# Editing an antibody Fv against a LysM domain-containing protein

The target, a LysM domain-containing protein from Coriobacteriia: MPQRRTYTVMGSRPYTCRAGDSFDLLAGQAYRHETMASAIIAENPDFCDVVLFDGGEVIDLPLVDRVDSPDTLPPWRR

The starting antibody Fv: VH: EVQLVQSGAEVKEPGSSVKVSCKASGGTFRNNYISWVRQAPGQGLEWMGVIGLIFLKKNYAQKFQGRVTITADESTTTVYMELSSLRSDDTALYYCARLIIKIDDSGIITAWLDPWGQGTLVTVSS VL: AIRMTQSPSSLSASVGDRVTITCRASQSTRTGLNWYQQKPGKAPKVLIYGNSILQSGVPSRFSGSGSGTDFTLTISRLQPEDFATYYCQQYKSWAISFGGGTKVEIK

Folding the sequences together gives this model.
């Protein structure tokens, strides 16, 4: 049985959504686990009904400790 | 290992303000959430508010909204709680505590307080 | 904010007894519930977090269970050092709620 992993929240930063963002997509990008989308929703109850963001919405995005190696940063984040 | 050391006891007049300090040592200061909890004599625990230290995001209990201010100073690794317009029922032991927040891979959040400071007694004379 | 109803508010028990303390949350959340012990003159200390996970150094006679809105703390064989006040605590959206506490006294 795979063990359930836990992640320590290191902070919560504002994130300005882009058109076509969703909680599932953001969880996949931030945590590598789309199943963690409910944690973002729980910290942003004003947006709980959003399926796709229109762009420009500012949400609180929990930052967790490293799940992967530092080498996985996207190129545009330099 | 994070440790929290609070400022000493205070005696205050009604209508005044108190500012309690909570100095953190050990670990990385910015990676912490610090919460304030008070306990009146013979009473239970009452949450007052929390500050996240990376972005200084704050949330206060509704009962204290407008009277409580939580701030932080990274250069001294110290968090402050200020309570204004004091009245006699504000007499209590005031604790700071680190809030640990964990999220599992199914999105369940668990958040608890560990460690706690030693407490600061604030007495509001009648 | 989540209201936590903790019961009983006090109880008397003998060494060796099984003690059960309950908390009910005013609404269900997707969050773990925590339990604290506080002795007189001391800060509270966490016993159990995430419903059932024992904090390091906490004896195995302490256990937690429950989900949704109903949670229990059980002490299977009460010891002299267990006479204290116990609190449950819930988190939701950057807010913390404590139960009213349960004072466990010697019979």
């Amino acid at each position: 049985m795979p063990q359930r992993r836990t992640y320590t929240v290191m902070g919560s930063r504002p994130y300005t959504c882009r058109a076509g963002d969703s909680f599932d997509l953001l969880a996949g990008q931030a945590y590598r686990h789309e199943t963690m989308a409910s944690a973002i929703i729980a910290e942003n109850p004003d947006f709980c009904d959003v399926v796709l963001f229109d762009g420009g919405e500012v949400i609180d995005l929990p930052l967790v400790d490293r799940v992967d190696s530092p080498d996985t940063l996207p190129p545009w984040r330099r | 290992e994070v440790q929290l050391v609070q400022s000493g006891a205070e005696v205050k007049e009604p209508g005044s303000s108190v500012k309690v300090s909570c100095k953190a040592s050990g670990g990385t200061f910015r990676n912490n959430y610090i919460s304030w909890v008070r306990q009146a004599p013979g009473q239970g625990l009452e949450w007052m508010g929390v500050i996240g230290l990376i972005f200084l995001k704050k949330n206060y209990a509704q009962k204290f909204q407008g009277r409580v201010t939580i701030t932080a100073d990274e250069s001294t690794t110290t968090v402050y709680m200020e309570l204004s317009s004091l009245r006699s029922d504000d007499t209590a032991l005031y604790y700071c505590a680190r809030l640990i927040i964990k999220i599992d891979d199914s999105g369940i959040i668990t958040a608890w307080l560990d460690p706690w400071g030693q407490g600061t007694l604030v007495t509001v004379s009648s | 904010a989540i209201r936590m109803t903790q019961s009983p508010s006090s109880l008397s028990a003998s060494v060796g007894d099984r003690v059960t303390i309950t908390c009910r949350a005013s609404q269900s959340t997707r969050t773990g519930l925590n339990w604290y012990q506080q002795k007189p003159g001391k800060a509270p200390k966490v016993l159990i977090y995430g419903n059932s996970i024992l904090q390091s150094g906490v004896p195995s006679r302490f256990s937690g269970s429950g989900s949704g809105t109903d949670f229990t703390l059980t002490i299977s064989r009460l010891q002299p050092e267990d006479f204290a006040t116990y609190y449950c605590q819930q988190y939701k959206s950057w807010a913390i709620s404590f139960g009213g506490g349960t004072k466990v006294e010697i019979k």

The site combines strand residues (T6–T8, M10–P14, D60, P62–V64), a helical surface (T35, M36, S38, A39, A42, E43) and loop residues R4, R5, V9 and P45. Heavy- and light-chain residues carry the prefixes H: and L:, while target residues have none. Numbering runs sequentially along each chain. All structures and binding effects here are computed, not measured in a laboratory.

## L:S93N/L:W94Q

The starting design is the current lead. L:S93 hydrogen-bonds to the A42 backbone, while L:W94 rests against E43 and hydrogen-bonds to it. What happens when both become amides?

Predicted affinity falls sharply, and the model cannot place the variant reliably. Glutamine can hydrogen-bond but lacks tryptophan's broad ring, a possible cause.

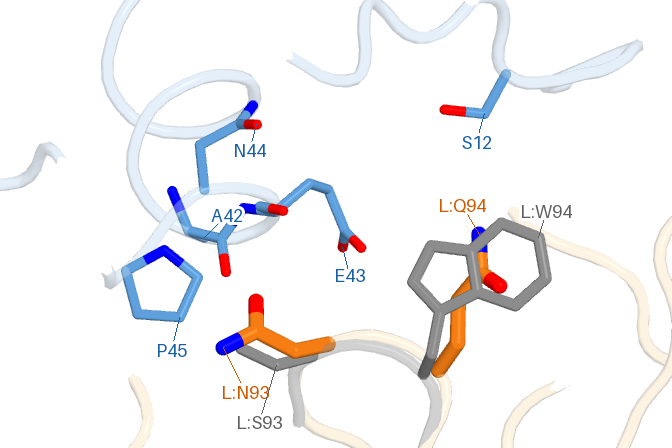
L:S93N/L:W94Q overlaid on the earlier pose near A42 and E43, with old side chains gray, new ones orange and target residues blue. Dashes in these pictures mark polar contacts in a single prediction; a bond that most other predictions lack is treated as absent in the text.

## H:Y33F/H:D104Y

H:Y33 contacts V9 and G11 and hydrogen-bonds to the G11 and S12 backbone. H:D104 forms a salt bridge with R4. How much do these polar links matter?

Predicted affinity is essentially unchanged, so the current lead stays. H:F33 lies against V9, M10 and G11, H:Y104 meets T6, and H:K102 gains a hydrogen bond to T8. These contacts may offset the lost links.

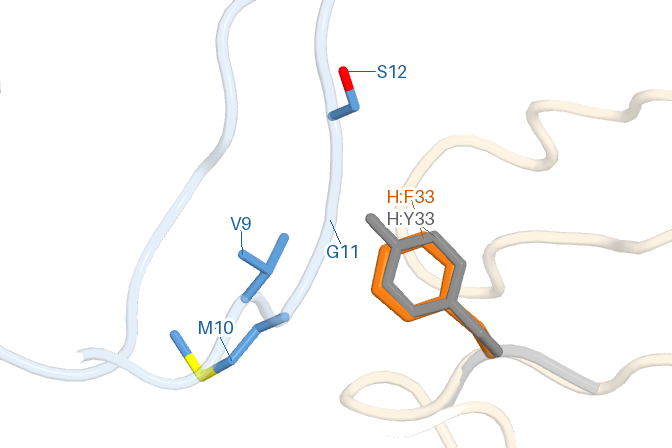
H:Y33F beside V9, M10, G11 and S12.

## H:F55M/H:I103F

H:F55 covers S12, R13, P14 and L63. H:I103 pairs backbones with Y7 and nestles among V9, M36 and A39. How do different hydrophobic shapes fare?

The variant is far less likely to bind, by the model, and its placement is uncertain. Phenylalanine may crowd isoleucine's niche, though losing the ring at H:55 could also contribute.

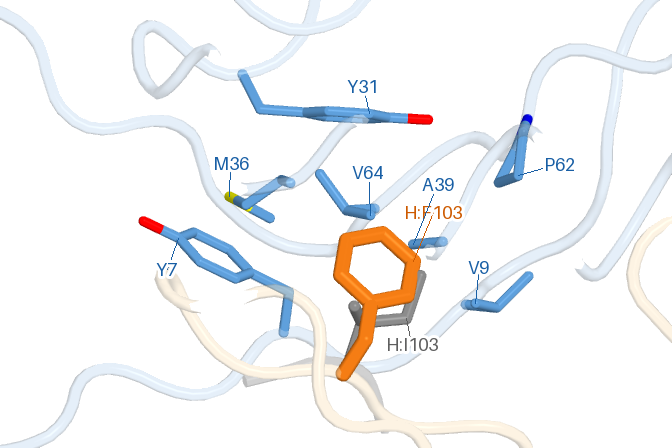
H:I103F among Y7, V9, M36 and A39.

## H:G107A/H:I109L

The H:G107 backbone hydrogen-bonds to S38, and H:I109 leans on A39 and E43. What follows from adding a methyl group and moving a branch?

Predicted affinity is lower. H:A107 touches S38 and I41, and H:L109 shifts to A42. Despite some new packing, the H:I103–M36 contact and the H:D105–T35 and L:W94–E43 hydrogen bonds disappear, suggesting that CDR-H3 sits differently against the helix.

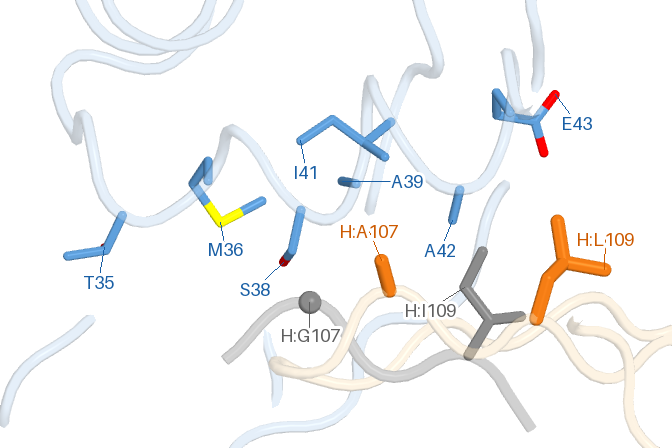
H:G107A/H:I109L beside S38, A39, I41, A42 and E43.

## H:I103L/H:G107L/L:R30S

H:I103 sits among V9, M36 and A39, H:G107 bonds to S38, and L:R30 only grazes S38. What do two leucines and a serine do here?

They are expected to reduce affinity, and no dependable pose emerges. Leucine may need more room than glycine's position offers, but the edits cannot be separated.

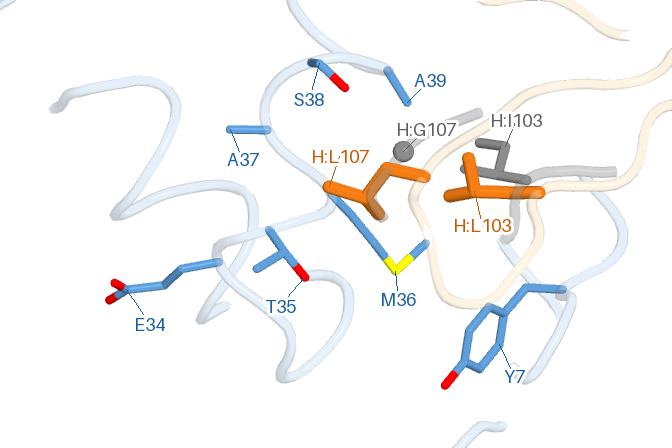
H:I103L/H:G107L overlaid on the earlier pose near Y7, M36, S38 and A39.

## H:K102E/H:I103Y/L:W94N

H:K102 brushes T6, Y7 and T8, next to H:I103 in its hydrophobic niche. L:W94 lies against E43. How does this combination compare?

It underperforms badly in silico, with no trustworthy placement. A bulky residue at H:103 and loss of the L:94 ring are both plausible causes, and the charge reversal may add to them.

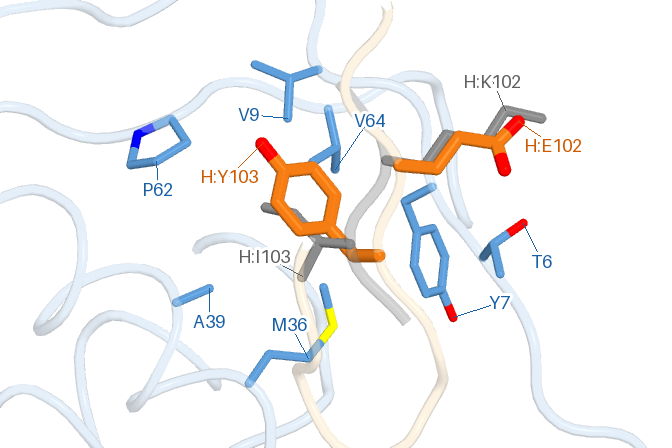
H:K102E/H:I103Y overlaid on the earlier pose near T6, Y7, V9 and M36.

## H:N31V/L:W94Y

H:N31 contacts M10, and L:W94 both touches and hydrogen-bonds to E43. What changes with valine and tyrosine?

Predicted affinity rises, making this variant the current lead. L:Y94 still rests on E43 and hydrogen-bonds to S12. H:V31 has no consistent contact, but H:N32 now touches M10 and bonds to the V9 backbone. Tyrosine may suit the spot by combining a ring with a polar tip, though either edit could explain the gain.

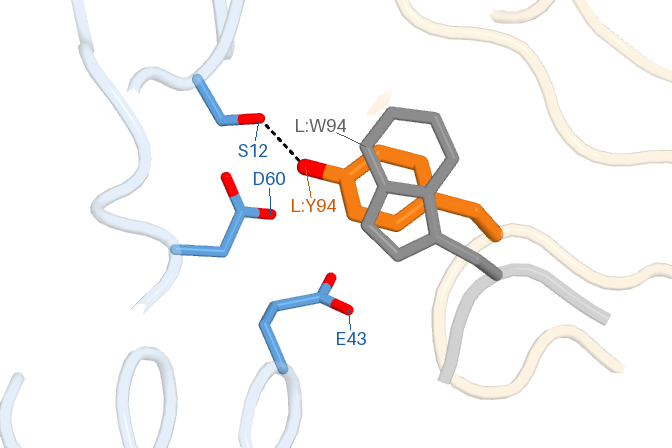
L:W94Y near S12, E43 and D60.

## H:F55Y/H:I101K

H:F55 now lies against S12, R13 and L63. H:I101 touches V9 and pairs with its backbone. What is the effect of adding a hydroxyl and a positive charge?

The pair is expected to enhance affinity and joins the current lead. H:K101 preserves both V9 interactions and adds a salt bridge to E43, while H:Y55 covers S12, R13 and P14. Lysine's hydrocarbon stem can pack while its tip reaches the acid, a likely contribution.

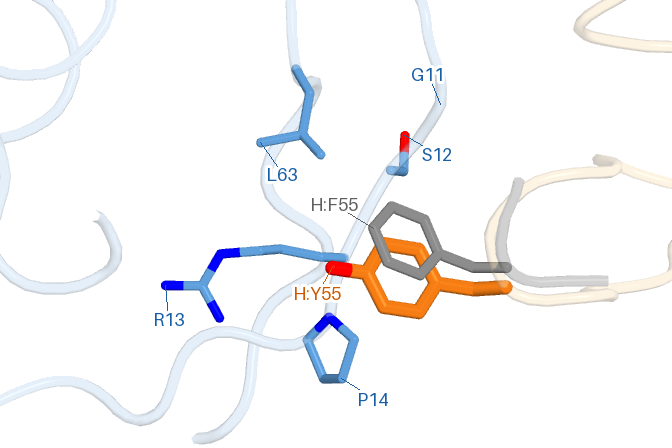
H:F55Y beside S12, R13, P14 and L63.

## H:I103Q/L:Y91R

H:I103 contacts V9, M36 and A39, while L:Y91 touches and hydrogen-bonds to E43. How do glutamine and arginine fare in their places?

Predicted affinity is much lower, and the pose is unresolved. Glutamine probably suits the nonpolar niche poorly, and arginine may be redundant where H:K101 already meets E43.

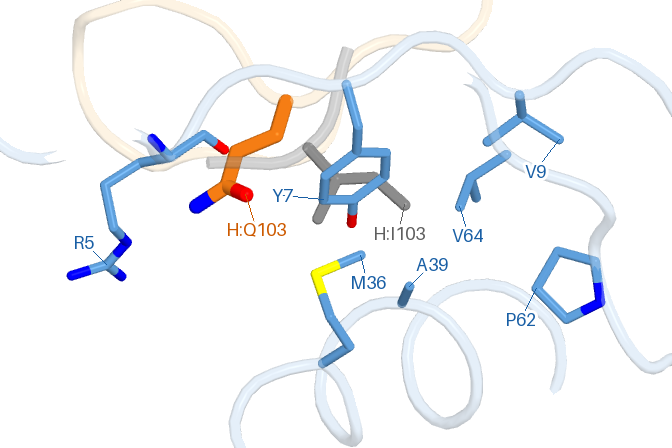
H:I103Q among Y7, V9, M36 and A39.

## H:K57R/H:I103P/L:Y94T

H:K57 forms a salt bridge with D60, and H:I103 pairs backbones with Y7. In the current lead, L:Y94 touches E43 and hydrogen-bonds to D60. What happens when all three change?

Predicted affinity falls steeply. The pose shifts, and although H:R57 keeps the salt bridge, L:T94 loses steady contact. H:P103 touches Y7 without its former backbone bond or niche contacts. Proline has no backbone NH to donate, which probably disrupts the pairing.

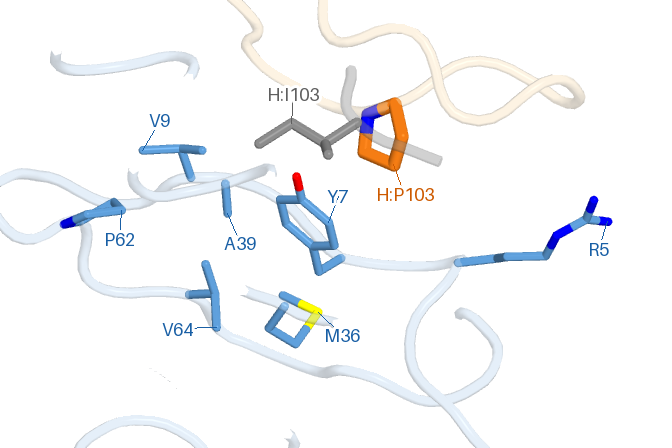
H:I103P near Y7, V9, M36 and A39.

## H:R30F/H:G107P/L:S93A

H:R30 grazes M10, H:G107 skims T35, M36, S38 and A39, and L:S93 bonds to the A42 backbone. What do nonpolar replacements bring?

The variant is less likely to bind, by the model. H:P107 meets M36 and A39, L:A93 trades its hydrogen bond for contact with P45, and H:F30 finds no stable partner. Backbone bonds from H:D105 to T35 and H:S106 to S38 vanish, perhaps because proline reshapes the turn.

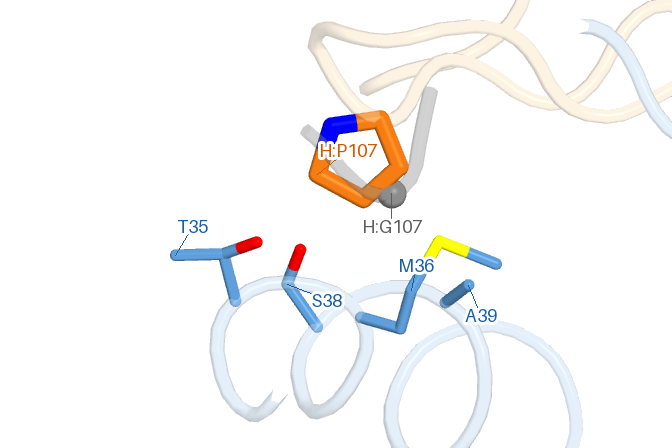
H:G107P beside T35, M36, S38 and A39.

## H:D105W/H:G107D/L:Y94L

The H:D105 backbone bonds to R5 and T35, H:G107 skims the helical surface, and L:Y94 spans E43 and D60. How does this trio perform?

It is expected to reduce affinity greatly. H:W105 touches R4 and keeps only the R5 bond. H:D107 contacts T35 and M36 and bonds to S38, but H:S106 loses its own S38 bond. L:L94 hardly reaches E43, and H:I109 and L:Y91 stop packing there. Losing the grip on E43 may outweigh the new contacts.

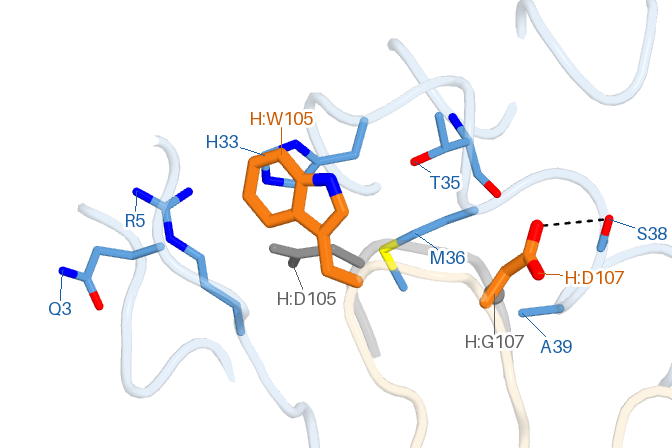
H:D105W/H:G107D near R5, T35, M36 and S38.

## H:R30P/H:I103L/L:Y94D

H:R30 lightly touches M10, H:I103 occupies the V9–M36–A39 niche, and L:Y94 contacts E43 and D60. What do proline, leucine and aspartate change?

This variant underperforms in silico. H:L103 retains the Y7 backbone bond but packs only against A39, and H:P30 makes no lasting contact. L:D94 puts a negative charge near E43. Poorer filling and repulsion are both plausible explanations.

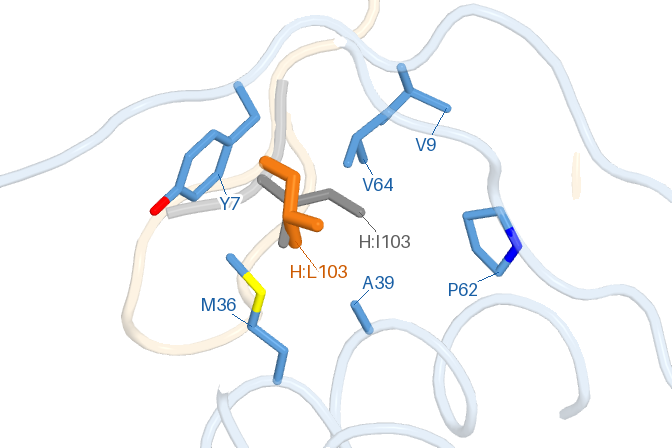
H:I103L among Y7, V9, M36 and A39.

## H:I54M/H:K102I

H:I54 rests on M10, and H:K102 on Y7. How do methionine and isoleucine compare?

Predicted affinity is higher, and both edits enter the current lead. H:M54 reaches G11 and L63, while H:I102 contacts T6. H:V31 and H:Y33 gain bonds to the G11 and S12 backbone, respectively, although the H:K57–D60 salt bridge is lost. Flexible methionine and strand-favoring isoleucine may improve the fit along the target's strands.

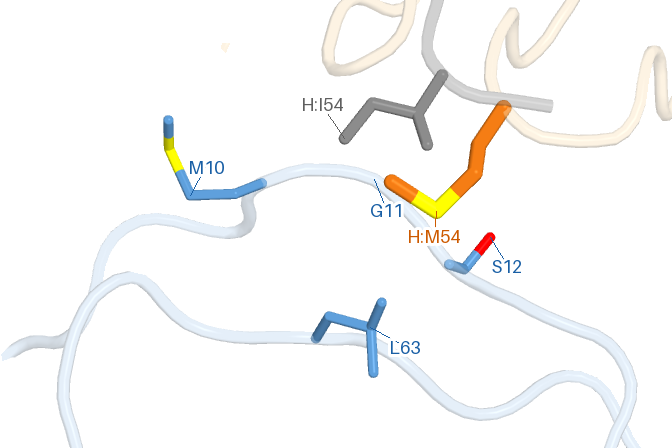
H:I54M beside M10, G11, S12 and L63.

## H:K101E/H:I109V

H:K101 engages V9 and forms a salt bridge with E43, while H:I109 touches A39 and E43. What follows from reversing one charge and shortening one side chain?

Predicted affinity falls a long way, and the model settles on no reliable pose. Glutamate probably repels E43, and valine may leave a gap.

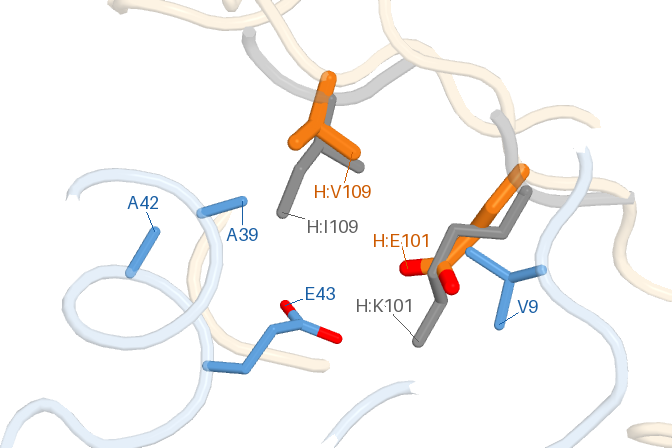
H:K101E/H:I109V overlaid on the earlier pose near V9, A39 and E43.

## H:K101P/H:G107R

H:K101 bonds to the V9 backbone and pairs with E43, and the H:G107 backbone bonds to S38. What do proline and arginine do here?

By the model, the variant is much less likely to bind, and its position is uncertain. Proline removes both the charge and a backbone NH, while arginine may crowd the helix.

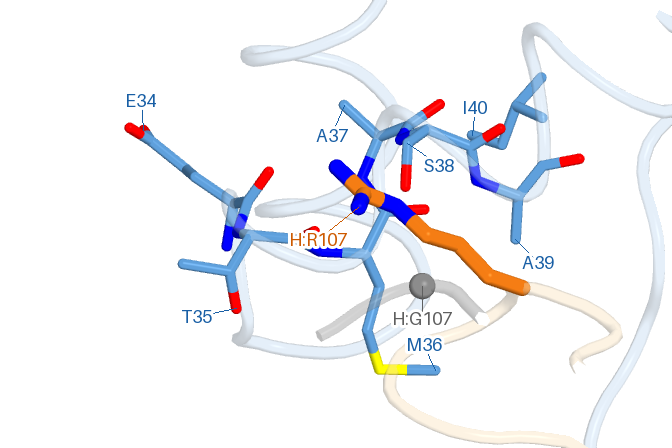
H:G107R overlaid on the earlier pose near T35, M36, S38 and A39.

## H:K58R/H:D114N/L:A95V

None of H:K58, H:D114 and L:A95 touches the target consistently. Does editing them make a difference?

The variant outperforms the current lead in silico and replaces it. The new residues also lack steady contacts, though H:Y55 gains a hydrogen bond to D60. The effect may be indirect, as the contacts do not explain how it arises.

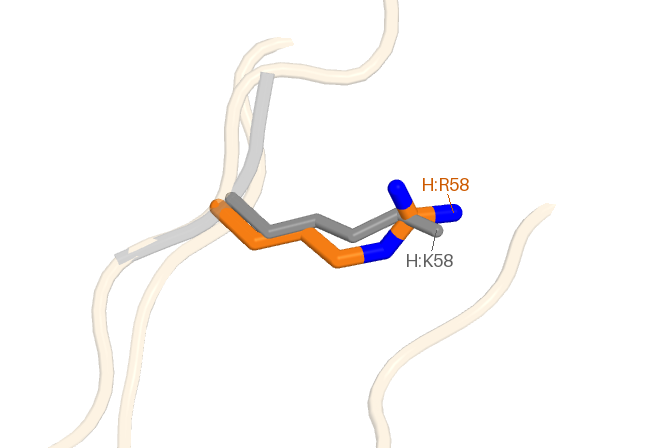
H:K58R, with no target residue close enough to be drawn.

## What the predictions favor

The best design carries H:N31V/H:I54M/H:F55Y/H:K58R/H:I101K/H:K102I/H:D114N/L:W94Y/L:A95V. Its interface is modelled confidently, and its predicted affinity is far higher than that of the starting design.

Its sequence: VH: EVQLVQSGAEVKEPGSSVKVSCKASGGTFRVNYISWVRQAPGQGLEWMGVIGLMYLKRNYAQKFQGRVTITADESTTTVYMELSSLRSDDTALYYCARLIKIIDDSGIITAWLNPWGQGTLVTVSS VL: AIRMTQSPSSLSASVGDRVTITCRASQSTRTGLNWYQQKPGKAPKVLIYGNSILQSGVPSRFSGSGSGTDFTLTISRLQPEDFATYYCQQYKSYVISFGGGTKVEIK

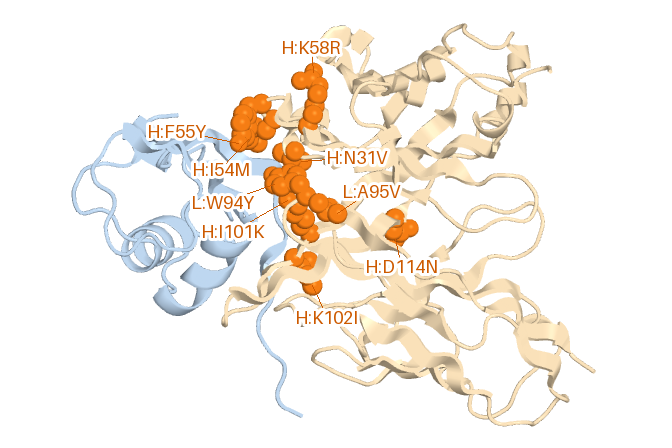
The whole final complex, with the target pale blue, the binder pale orange and side chains that differ from the start as orange spheres.

Because edits came in groups, each position's preference is an inference. The predictions favor a CDR-H3 whose backbone pairs with V9, Y7 and R5 through H:101, H:103 and H:105. They favor isoleucine at H:103 for the V9–M36–A39 niche and glycine at H:107 beside the helix, since every variant replacing either has lower predicted affinity.

Around E43, the model prefers lysine at H:101, isoleucine at H:109 and tyrosine at L:91. Tyrosines at L:94 and H:55 offer rings for packing and hydroxyls for D60, while methionine at H:54 reaches L63 and isoleucine at H:102 meets T6. H:33 and H:104 appear more tolerant.

The predictions argue against acidic residues near E43, nonaromatic residues at L:94, prolines in the paired stretch of CDR-H3, and side chains that crowd its turn against the helix.